# Side-chain replacements in a minibinder against PdxH

The target is pyridoxine/pyridoxamine 5'-phosphate oxidase PdxH from Pseudomonadota.

Target sequence: MTTMTLSEIANRLKKIDFCMLATKTETGAISHRPMSNNGDVEYDGDSWFFSHDDTNKVADIRRDPRVTLSFTEPPSLLGKPGIFFSIEGRATIIRERTQFQEHWVDGLERWFTQGVDTPGLVLIKVHADRIQYWDGEENGIVKV

Starting binder sequence: SSKYKRMTLAQALEALPALMAHSQIRKAAEAGEISKEEAKALNAKLQPIFEKYKDYDDIMGGYQ

Predicted starting complex, target first:
């Protein structure tokens, strides 16, 4: 059995710009929304997302930090399916300005107009526990 | 309580391809594969989706 290494997973994630973040609502239902993936940072088991504090995803994470990230590589021009990743993890809400500075990416000012000083800015860290992948006929699970 | 509406899965799946297309258009224009005018025309086709979902779980607030 040839299971992907974390380094191989990182190489594939580098090229995927968006994922779906799944959180649990107050009723226990699953809520989803697209999140941007920062391909400039090599994936090491942690995913980092900026958000406004007053969003449903942040409220959900504070209530229950267990989340799933779903990444999908688009099919090739010939229709060959890309890789799928399902990442089970735990999210942490970070409010420290020094952490904002460390993870800031140029261009985020389009969405967060005052930069790291944007009122209500938070940083969501998702630490992966388990990564499942499907790549054609290959599949596997990596514990992080 | 949040001022943002929650997306259904169907709404999120509608929005995701538009976000991916927007990113791909930007990258193609930066690489010189399409003109800035072509990129603007293509992005204009995506704006109805972005406008439709502007009040949902800050979909625009984390995207590059």
């Amino acid at each position: 059995m040839t299971t992907m290494t974390l380094s191989e997973i990182a190489n594939r994630l580098k090229k995927i710009d968006f994922c779906m973040l799944a959180t649990k609502t107050e009723t226990g239902a699953i809520s989803h929304r697209p999140m941007s993936n920062n391909g400039d940072v090599e994936y090491d088991g942690d995913s980092w997302f900026f958000s406004h504090d007053d969003t449903n995803k942040v409220a959900d994470i504070r209530r229950d930090p267990r989340v799933t990230l779903s990444f999908t590589e688009p099919p090739s021009l010939l229709g060959k399916p890309g890789i799928f990743f399902s990442i089970e993890g735990r999210a942490t809400i970070i409010r420290e300005r020094t952490q904002f500075q460390e993870h800031w990416v140029d261009g985020l000012e389009r969405w967060f107009t005052q930069g790291v000083d944007t009122p209500g800015l938070v940083l969501i860290k998702v630490h992966a526990d388990r990564i499942q992948y499907w790549d054609g006929e290959e599949n596997g699970i990596v514990k992080v | 309580s949040s001022k943002y509406k929650r997306m259904t899965l169907a709404q999120a799946l509608e929005a995701l391809p538009a976000l991916m297309a927007h990113s791909q258009i930007r990258k193609a224009a930066e690489a010189g594969e399409i003109s800035k005018e072509e990129a603007k025309a293509l992005n204009a086709k995506l704006q109805p989706i972005f406008e439709k979902y502007k009040d949902y779980d800050d979909i625009m607030g984390g995207y590059q």

All structures and effects described here are computational predictions, and none has been confirmed by experiment.

## Ser2→Lys/Arg6→Tyr/Gln64→Glu

In the binder's N-terminal loop, Ser2 hydrogen-bonds to the backbone of target Asp54, while Arg6 forms salt bridges with target Glu26 and Asp60. The C-terminal Gln64 only grazes the target. With all three replaced, predicted binding drops. The model gives no reliable placement for the binder, and the effects of the three replacements cannot be separated. The starting sequence remains the working design.

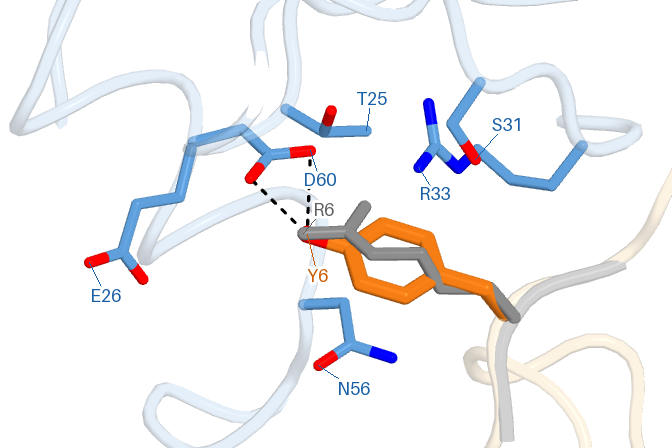
Arg6→Tyr near target Glu26, Ser31, Arg33 and Asp60, with the old side chain in gray, the new one in orange and target residues in blue. The close-ups each come from a single predicted structure, whose polar contacts are dashed; a bond that most other predictions lack is treated as absent in the text.

## Tyr4→His

Binder Tyr4 lies against target Asp54 and Thr55, and its backbone hydrogen-bonds to Asn56. With histidine here, the binder is predicted to bind about as well as before. His4 keeps the Asn56 bond and gains one to the Asp54 backbone, but binder Ser2 loses its own bond there. These changes may cancel, and Tyr4 is retained.

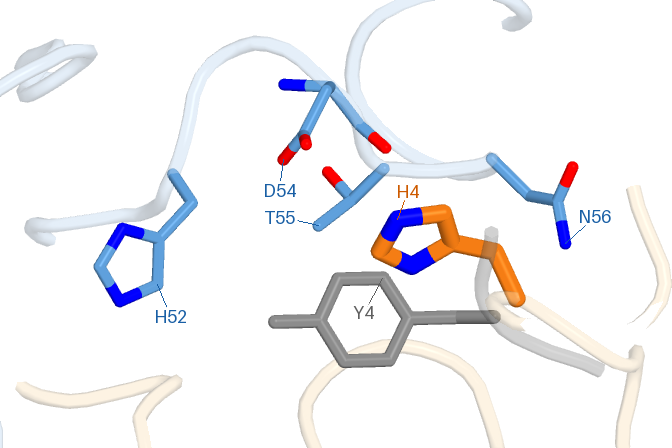
Tyr4→His beside target Asp54, Thr55 and Asn56.

## Arg6→Tyr

Besides its salt bridges, binder Arg6 hydrogen-bonds to target Ser31 and rests on Thr25 and Asn56, close to the like charges of Arg33 and Arg63. Evaluated alone, tyrosine hurts predicted binding, and the binder's position becomes uncertain. A neutral ring cannot pair with acidic groups as arginine does, which probably outweighs any relief from repulsion. Arg6 stays.

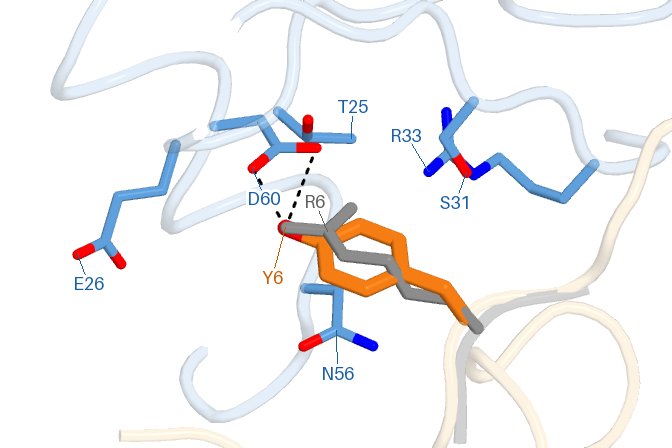
Arg6→Tyr among target Thr25, Glu26, Ser31, Asn56 and Asp60.

## Ser23→Asp

Ser23, in the binder's first helix, hydrogen-bonds to target Asp17 and touches Phe18. Following replacement by aspartate, modelled binding is essentially unchanged. Asp23 still touches Phe18, but exchanges the hydrogen bond for a like charge near Asp17. The tolerance suggests that this bond contributes little. The working design keeps serine.

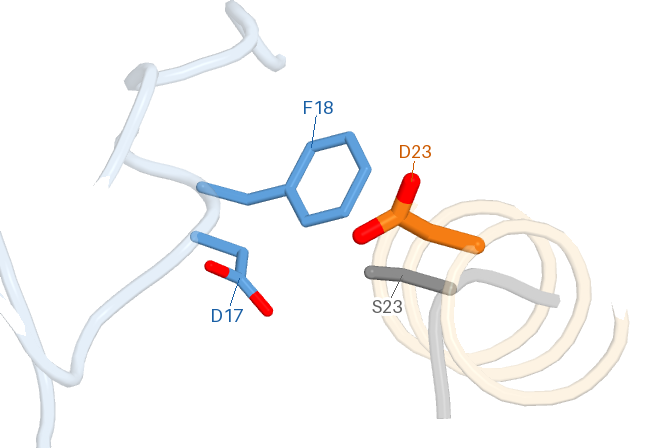
Ser23→Asp next to target Asp17 and Phe18.

## Leu9→Ala

Binder Leu9, early in the first helix, sits against target His32. The affinity computed for the alanine design trails that of the working design, and no dependable complex emerges. A methyl group is probably too short to cover the histidine ring, although leucine may also support the binder's own fold. Leu9 is kept.

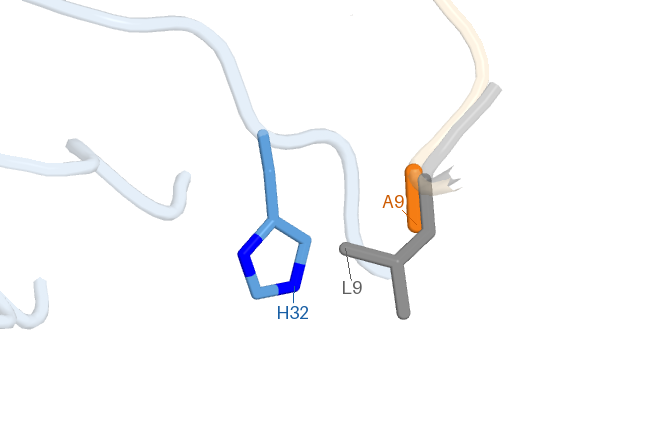
Leu9→Ala opposite target His32.

## Tyr63→Thr

In the binder's C-terminal loop, Tyr63 contacts target Phe18 and Trp111 and makes a backbone hydrogen bond to Trp111. When threonine is tried, binding falls in the model. Thr63 contacts Ser36 instead and loses both aromatic partners. A small polar side chain seems a poor substitute for a ring here, and the replacement is discarded.

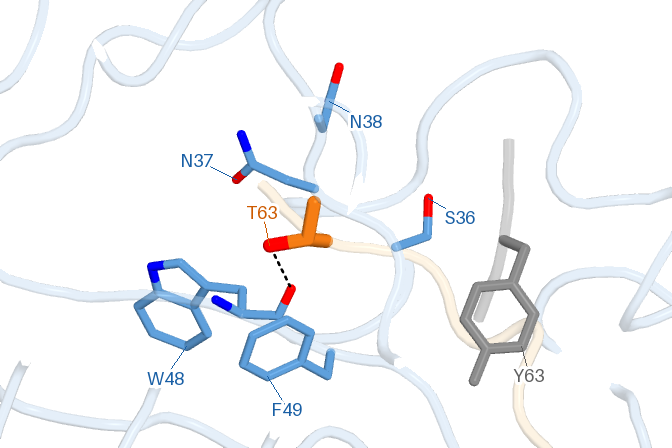
Tyr63→Thr near target Ser36, Asn37 and Asn38, with the old binder superposed on the new pose.

## Lys27→Arg/Gly61→Ile/Gln64→Met

Lys27, in the binder's first helix, forms a salt bridge with target Asp17. Binder Gly61 and Gln64 make only glancing contact around target Trp111. These replacements make the binder a poorer predicted partner, with no trustworthy bound arrangement. Arginine preserves the charge, whereas isoleucine restricts a flexible backbone and adds bulk, but no single cause is isolated. None is adopted.

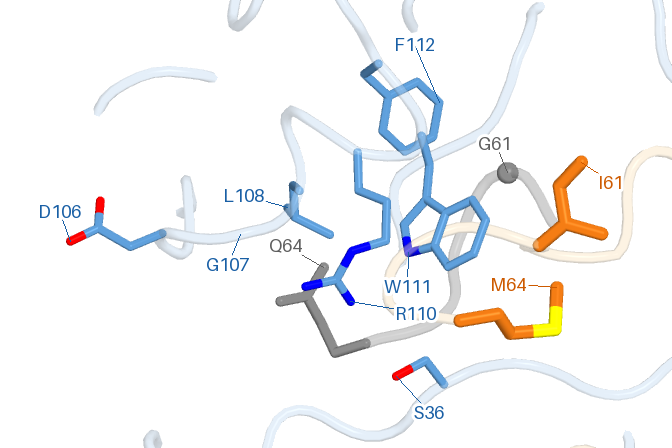
Gly61→Ile and Gln64→Met near target Ser36, Arg110, Trp111 and Phe112, with the variant superposed on the earlier design's pose.

## Tyr4→Glu

The ring of binder Tyr4 covers target Asp54 and Thr55. Glutamate in its place impairs predicted binding and leaves the docking unresolved. Since histidine is tolerated, the likely problem is the loss of a ring, the arrival of a negative charge beside Asp54, or both. Tyr4 remains.

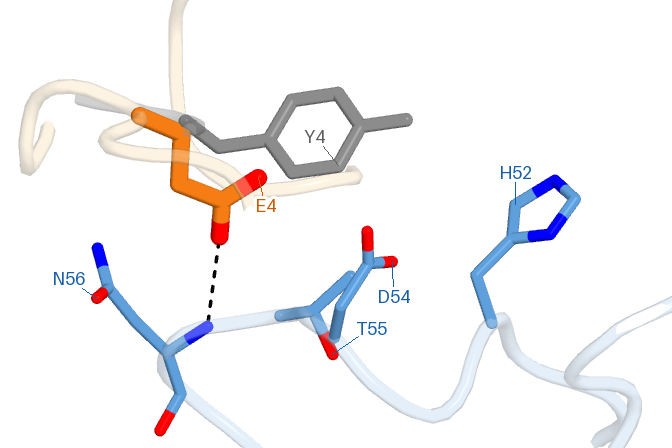
Tyr4→Glu near target His52, Asp54, Thr55 and Asn56.

## Met60→Pro

Met60, in the binder's C-terminal loop, leans on target Trp111. Following replacement by proline, the binder is expected to bind more strongly. Pro60 maintains that contact, and elsewhere binder Gln24 gains a hydrogen bond to target Asp17. Proline may stiffen the loop while presenting a compact nonpolar face to the indole ring. This becomes the working design.

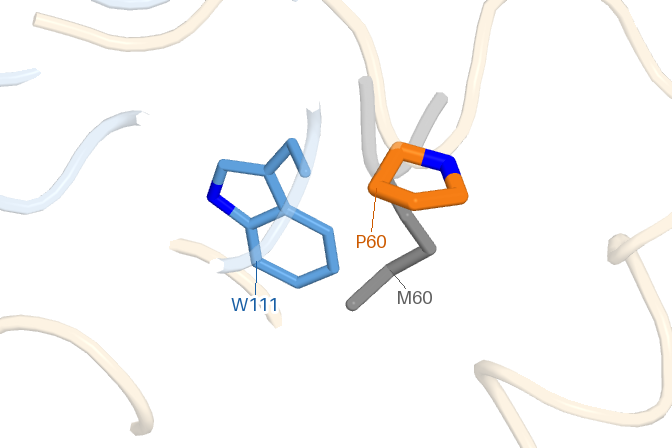
Met60→Pro against target Trp111.

## Tyr4→Ile/Asp58→Glu/Ile59→Phe

In the working design, binder Tyr4 rests on target Asp54 and Thr55, loop residue Asp58 pairs with target Arg33, and Ile59 contacts target Pro34. The modelled affinity of the triple replacement falls short of the working design's. Ile4 retains only the backbone bond to Asn56, and Phe59 scarcely reaches Pro34. Glu58 gives up the salt bridge for hydrogen bonds to target Ser51 and His52, which apparently do not offset the combined losses. The set is dropped.

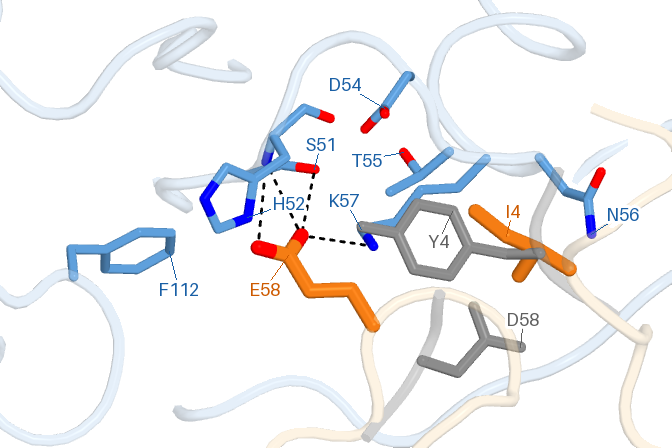
Asp58→Glu and Tyr4→Ile near target Ser51, His52, Asp54, Thr55 and Asn56.

## Met7→Tyr/Gly61→Pro/Tyr63→Phe

Binder Met7, in the N-terminal loop, brushes target Ser31, His32 and Pro34. Gly61 has no consistent partner, and Tyr63 contacts target Trp111. With these replacements, predicted binding rises. Tyr7 settles against target Arg33 and Pro34, Pro61 lightly touches Trp111, and Phe63 preserves the aromatic contact, while binder Gln24 loses its bond to target Asp17. Fuller packing and a stiffer loop are both plausible explanations, though no replacement can be credited alone. All three enter the working design.

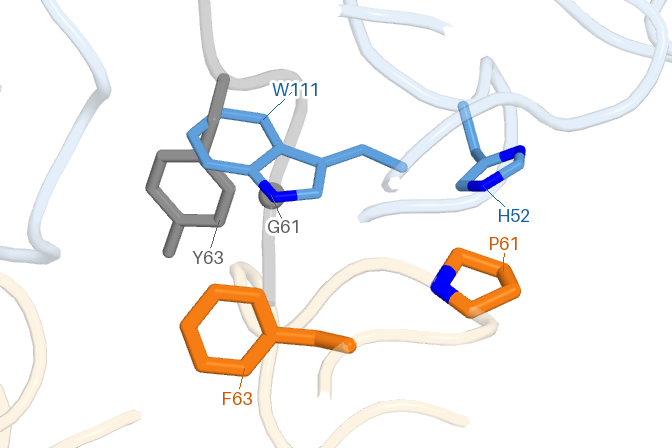
Tyr63→Phe and Gly61→Pro near target His52 and Trp111, with the old binder superposed on the new pose.

## Arg6→Glu

Binder Arg6 still bridges to target Glu26 and Asp60 and hydrogen-bonds to Ser31. Glutamate makes the binder far worse at binding in the model, which no longer places it with confidence. Reversing the charge probably turns attraction to both acidic residues into repulsion, and the nearby target Arg33 does not appear to compensate. Arginine is retained.

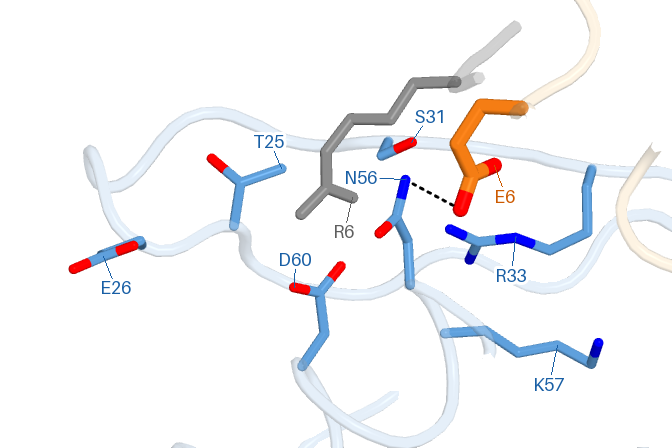
Arg6→Glu near target Glu26, Ser31, Arg33 and Asp60.

## Pro17→Gln

Pro17 lies within the binder's first helix and makes no persistent contact with the target. Glutamine at this position helps predicted binding. Gln17 has no steady partner either, so contacts do not explain the gain. Restoring a backbone amide hydrogen may regularize the helix that presents binder Leu16, Leu19 and Met20 to the target. Gln17 is carried forward.

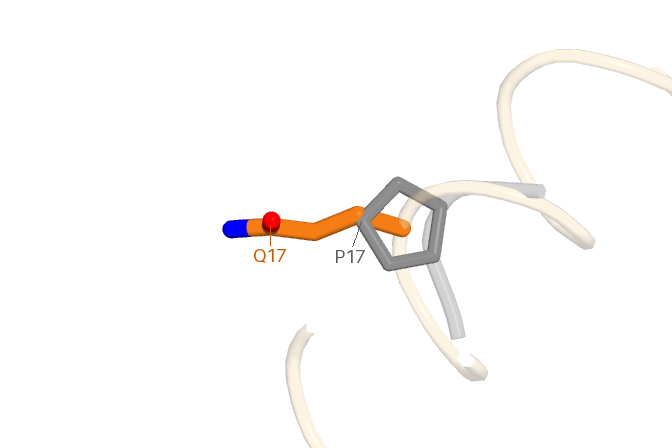
Pro17→Gln, with no target residue close enough to be drawn.

## Ala12→Val/Leu13→Asn/Pro60→Trp

On the binder's first helix, Ala12 fits against target Met20 and His32, and Leu13 also contacts target Met20. Binder Pro60 rests on target Trp111. Following these replacements, computed binding is much weaker and no credible complex is obtained. Valine could crowd a close fit, asparagine removes nonpolar surface, and tryptophan trades rigidity for bulk, but their shares are unknown. The working design is unchanged.

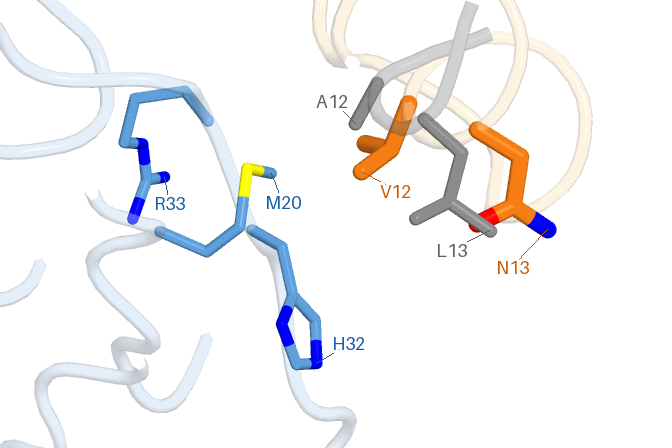
Ala12→Val and Leu13→Asn facing target Met20, His32 and Arg33.

## Ser2→Leu/Arg6→Leu/Met20→Ser

Binder Ser2 bonds to the backbone of target Asp54, Arg6 engages target Ser31 and Asp60, and the binder's helical Met20 contacts target Phe18. The predicted affinity of this design lies far below that of the working design. Leu2 merely skims target Asn56, Leu6 keeps only its packing on Asn56, and Ser20 hardly meets Phe18. Losing arginine is a likely contributor, given its single replacements, but the other losses may also matter. None is kept.

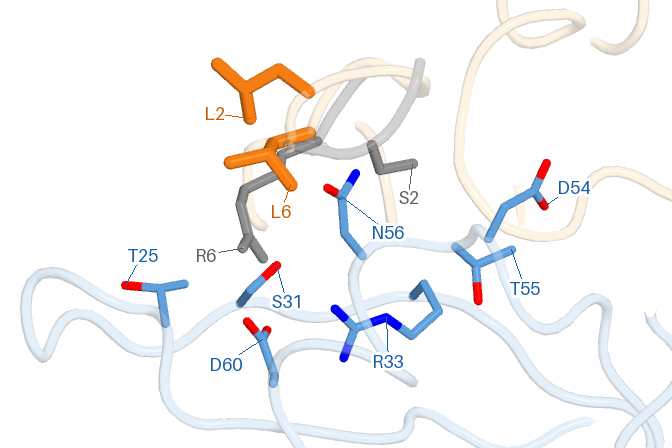
Arg6→Leu and Ser2→Leu near target Ser31, Asp54, Asn56 and Asp60.

## Leu19→Tyr/Asp58→Tyr/Gln64→Pro

Leu19, in the binder's first helix, contacts target Phe18 and Pro34. Binder Asp58 now pairs with target Lys57, and Gln64 has no regular partner. When the three are replaced, modelled binding holds roughly steady. Tyr19 keeps the leucine's partners, while Tyr58 and Pro64 touch the target only lightly. Binder Asp57 takes over the salt bridge to Lys57, which may cushion the loss of Asp58. The set is not adopted.

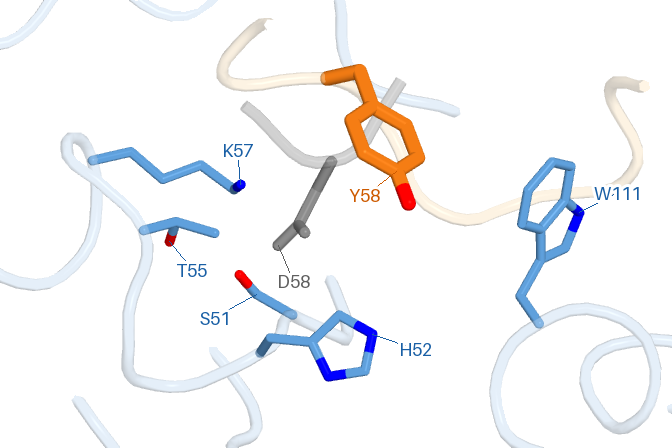
Asp58→Tyr near target His52, Thr55, Lys57 and Trp111.

## Arg6→Tyr

In the current working design, binder Arg6 lies against target Thr25, Ser31 and Asn56, with a hydrogen bond to Ser31 and a salt bridge to Asp60. Tyrosine makes the binder bind less well, according to the model. In this background a bound arrangement is resolved: Tyr6 keeps the packing and hydrogen-bonds to Asp60, and binder Ser2 gains a bond to target Asn56. The salt bridge and the Ser31 bond are lost, suggesting that neutral contacts do not fully substitute for arginine. Arg6 stays.

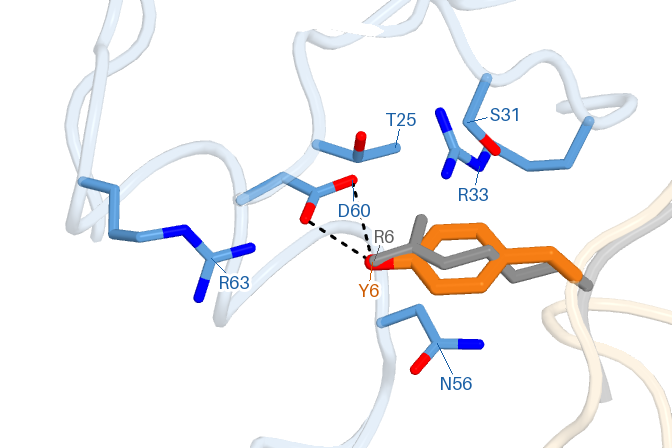
Arg6→Tyr among target Thr25, Ser31, Arg33, Asn56 and Asp60.

## The resulting design and the target's preferences

The best design carries Met7→Tyr/Pro17→Gln/Met60→Pro/Gly61→Pro/Tyr63→Phe. It is predicted to bind far better than the starting binder, and its interface is modelled with confidence.

Final binder sequence: SSKYKRYTLAQALEALQALMAHSQIRKAAEAGEISKEEAKALNAKLQPIFEKYKDYDDIPPGFQ

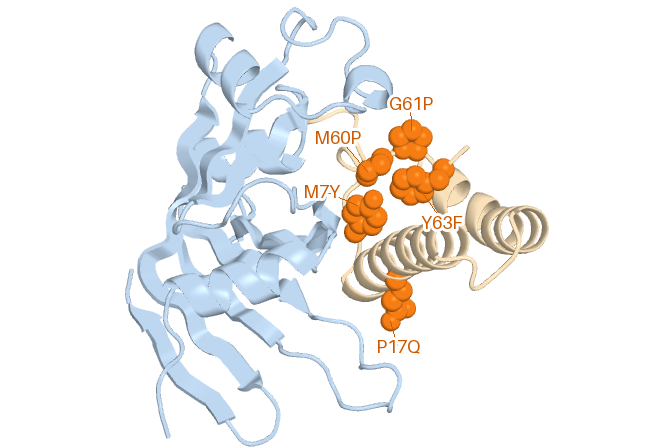
The whole final complex, with the target in pale blue, the binder in pale orange and side chains that differ from the start as orange spheres.

The predictions favor a largely nonpolar helical face over target Phe18, Met20, His32 and Pro34, supplied by binder Leu9, Ala12, Leu13, Leu16, Leu19 and Met20. Within this face, only Leu9 is tested alone, and it is preferred to alanine. The helix also fares better with glutamine than proline at position 17. Further along, binder Ser23 and Lys27 meet target Asp17, although the serine appears replaceable.

In the binder's N-terminal loop, the clearest predicted preference is for arginine at position 6, reaching target Ser31 and Asp60. Position 4 suits a ring, tyrosine or histidine, beside target Asp54. Ser2 bonds to the backbone of that aspartate, and Tyr7 covers target Arg33 and Pro34, though neither is tested in isolation.

In the binder's C-terminal loop, Asp57 and Asp58 complement target Arg33 and Lys57, while Pro60 and Pro61 rest on target Trp111, with the evidence firmer for Pro60. An aromatic residue seems preferable at position 63, although Phe63 is not among the final design's contacts. The predictions argue against acidic side chains at binder positions 4 and 6, loss of the positive charge at 6, and small replacements at 9 and 63.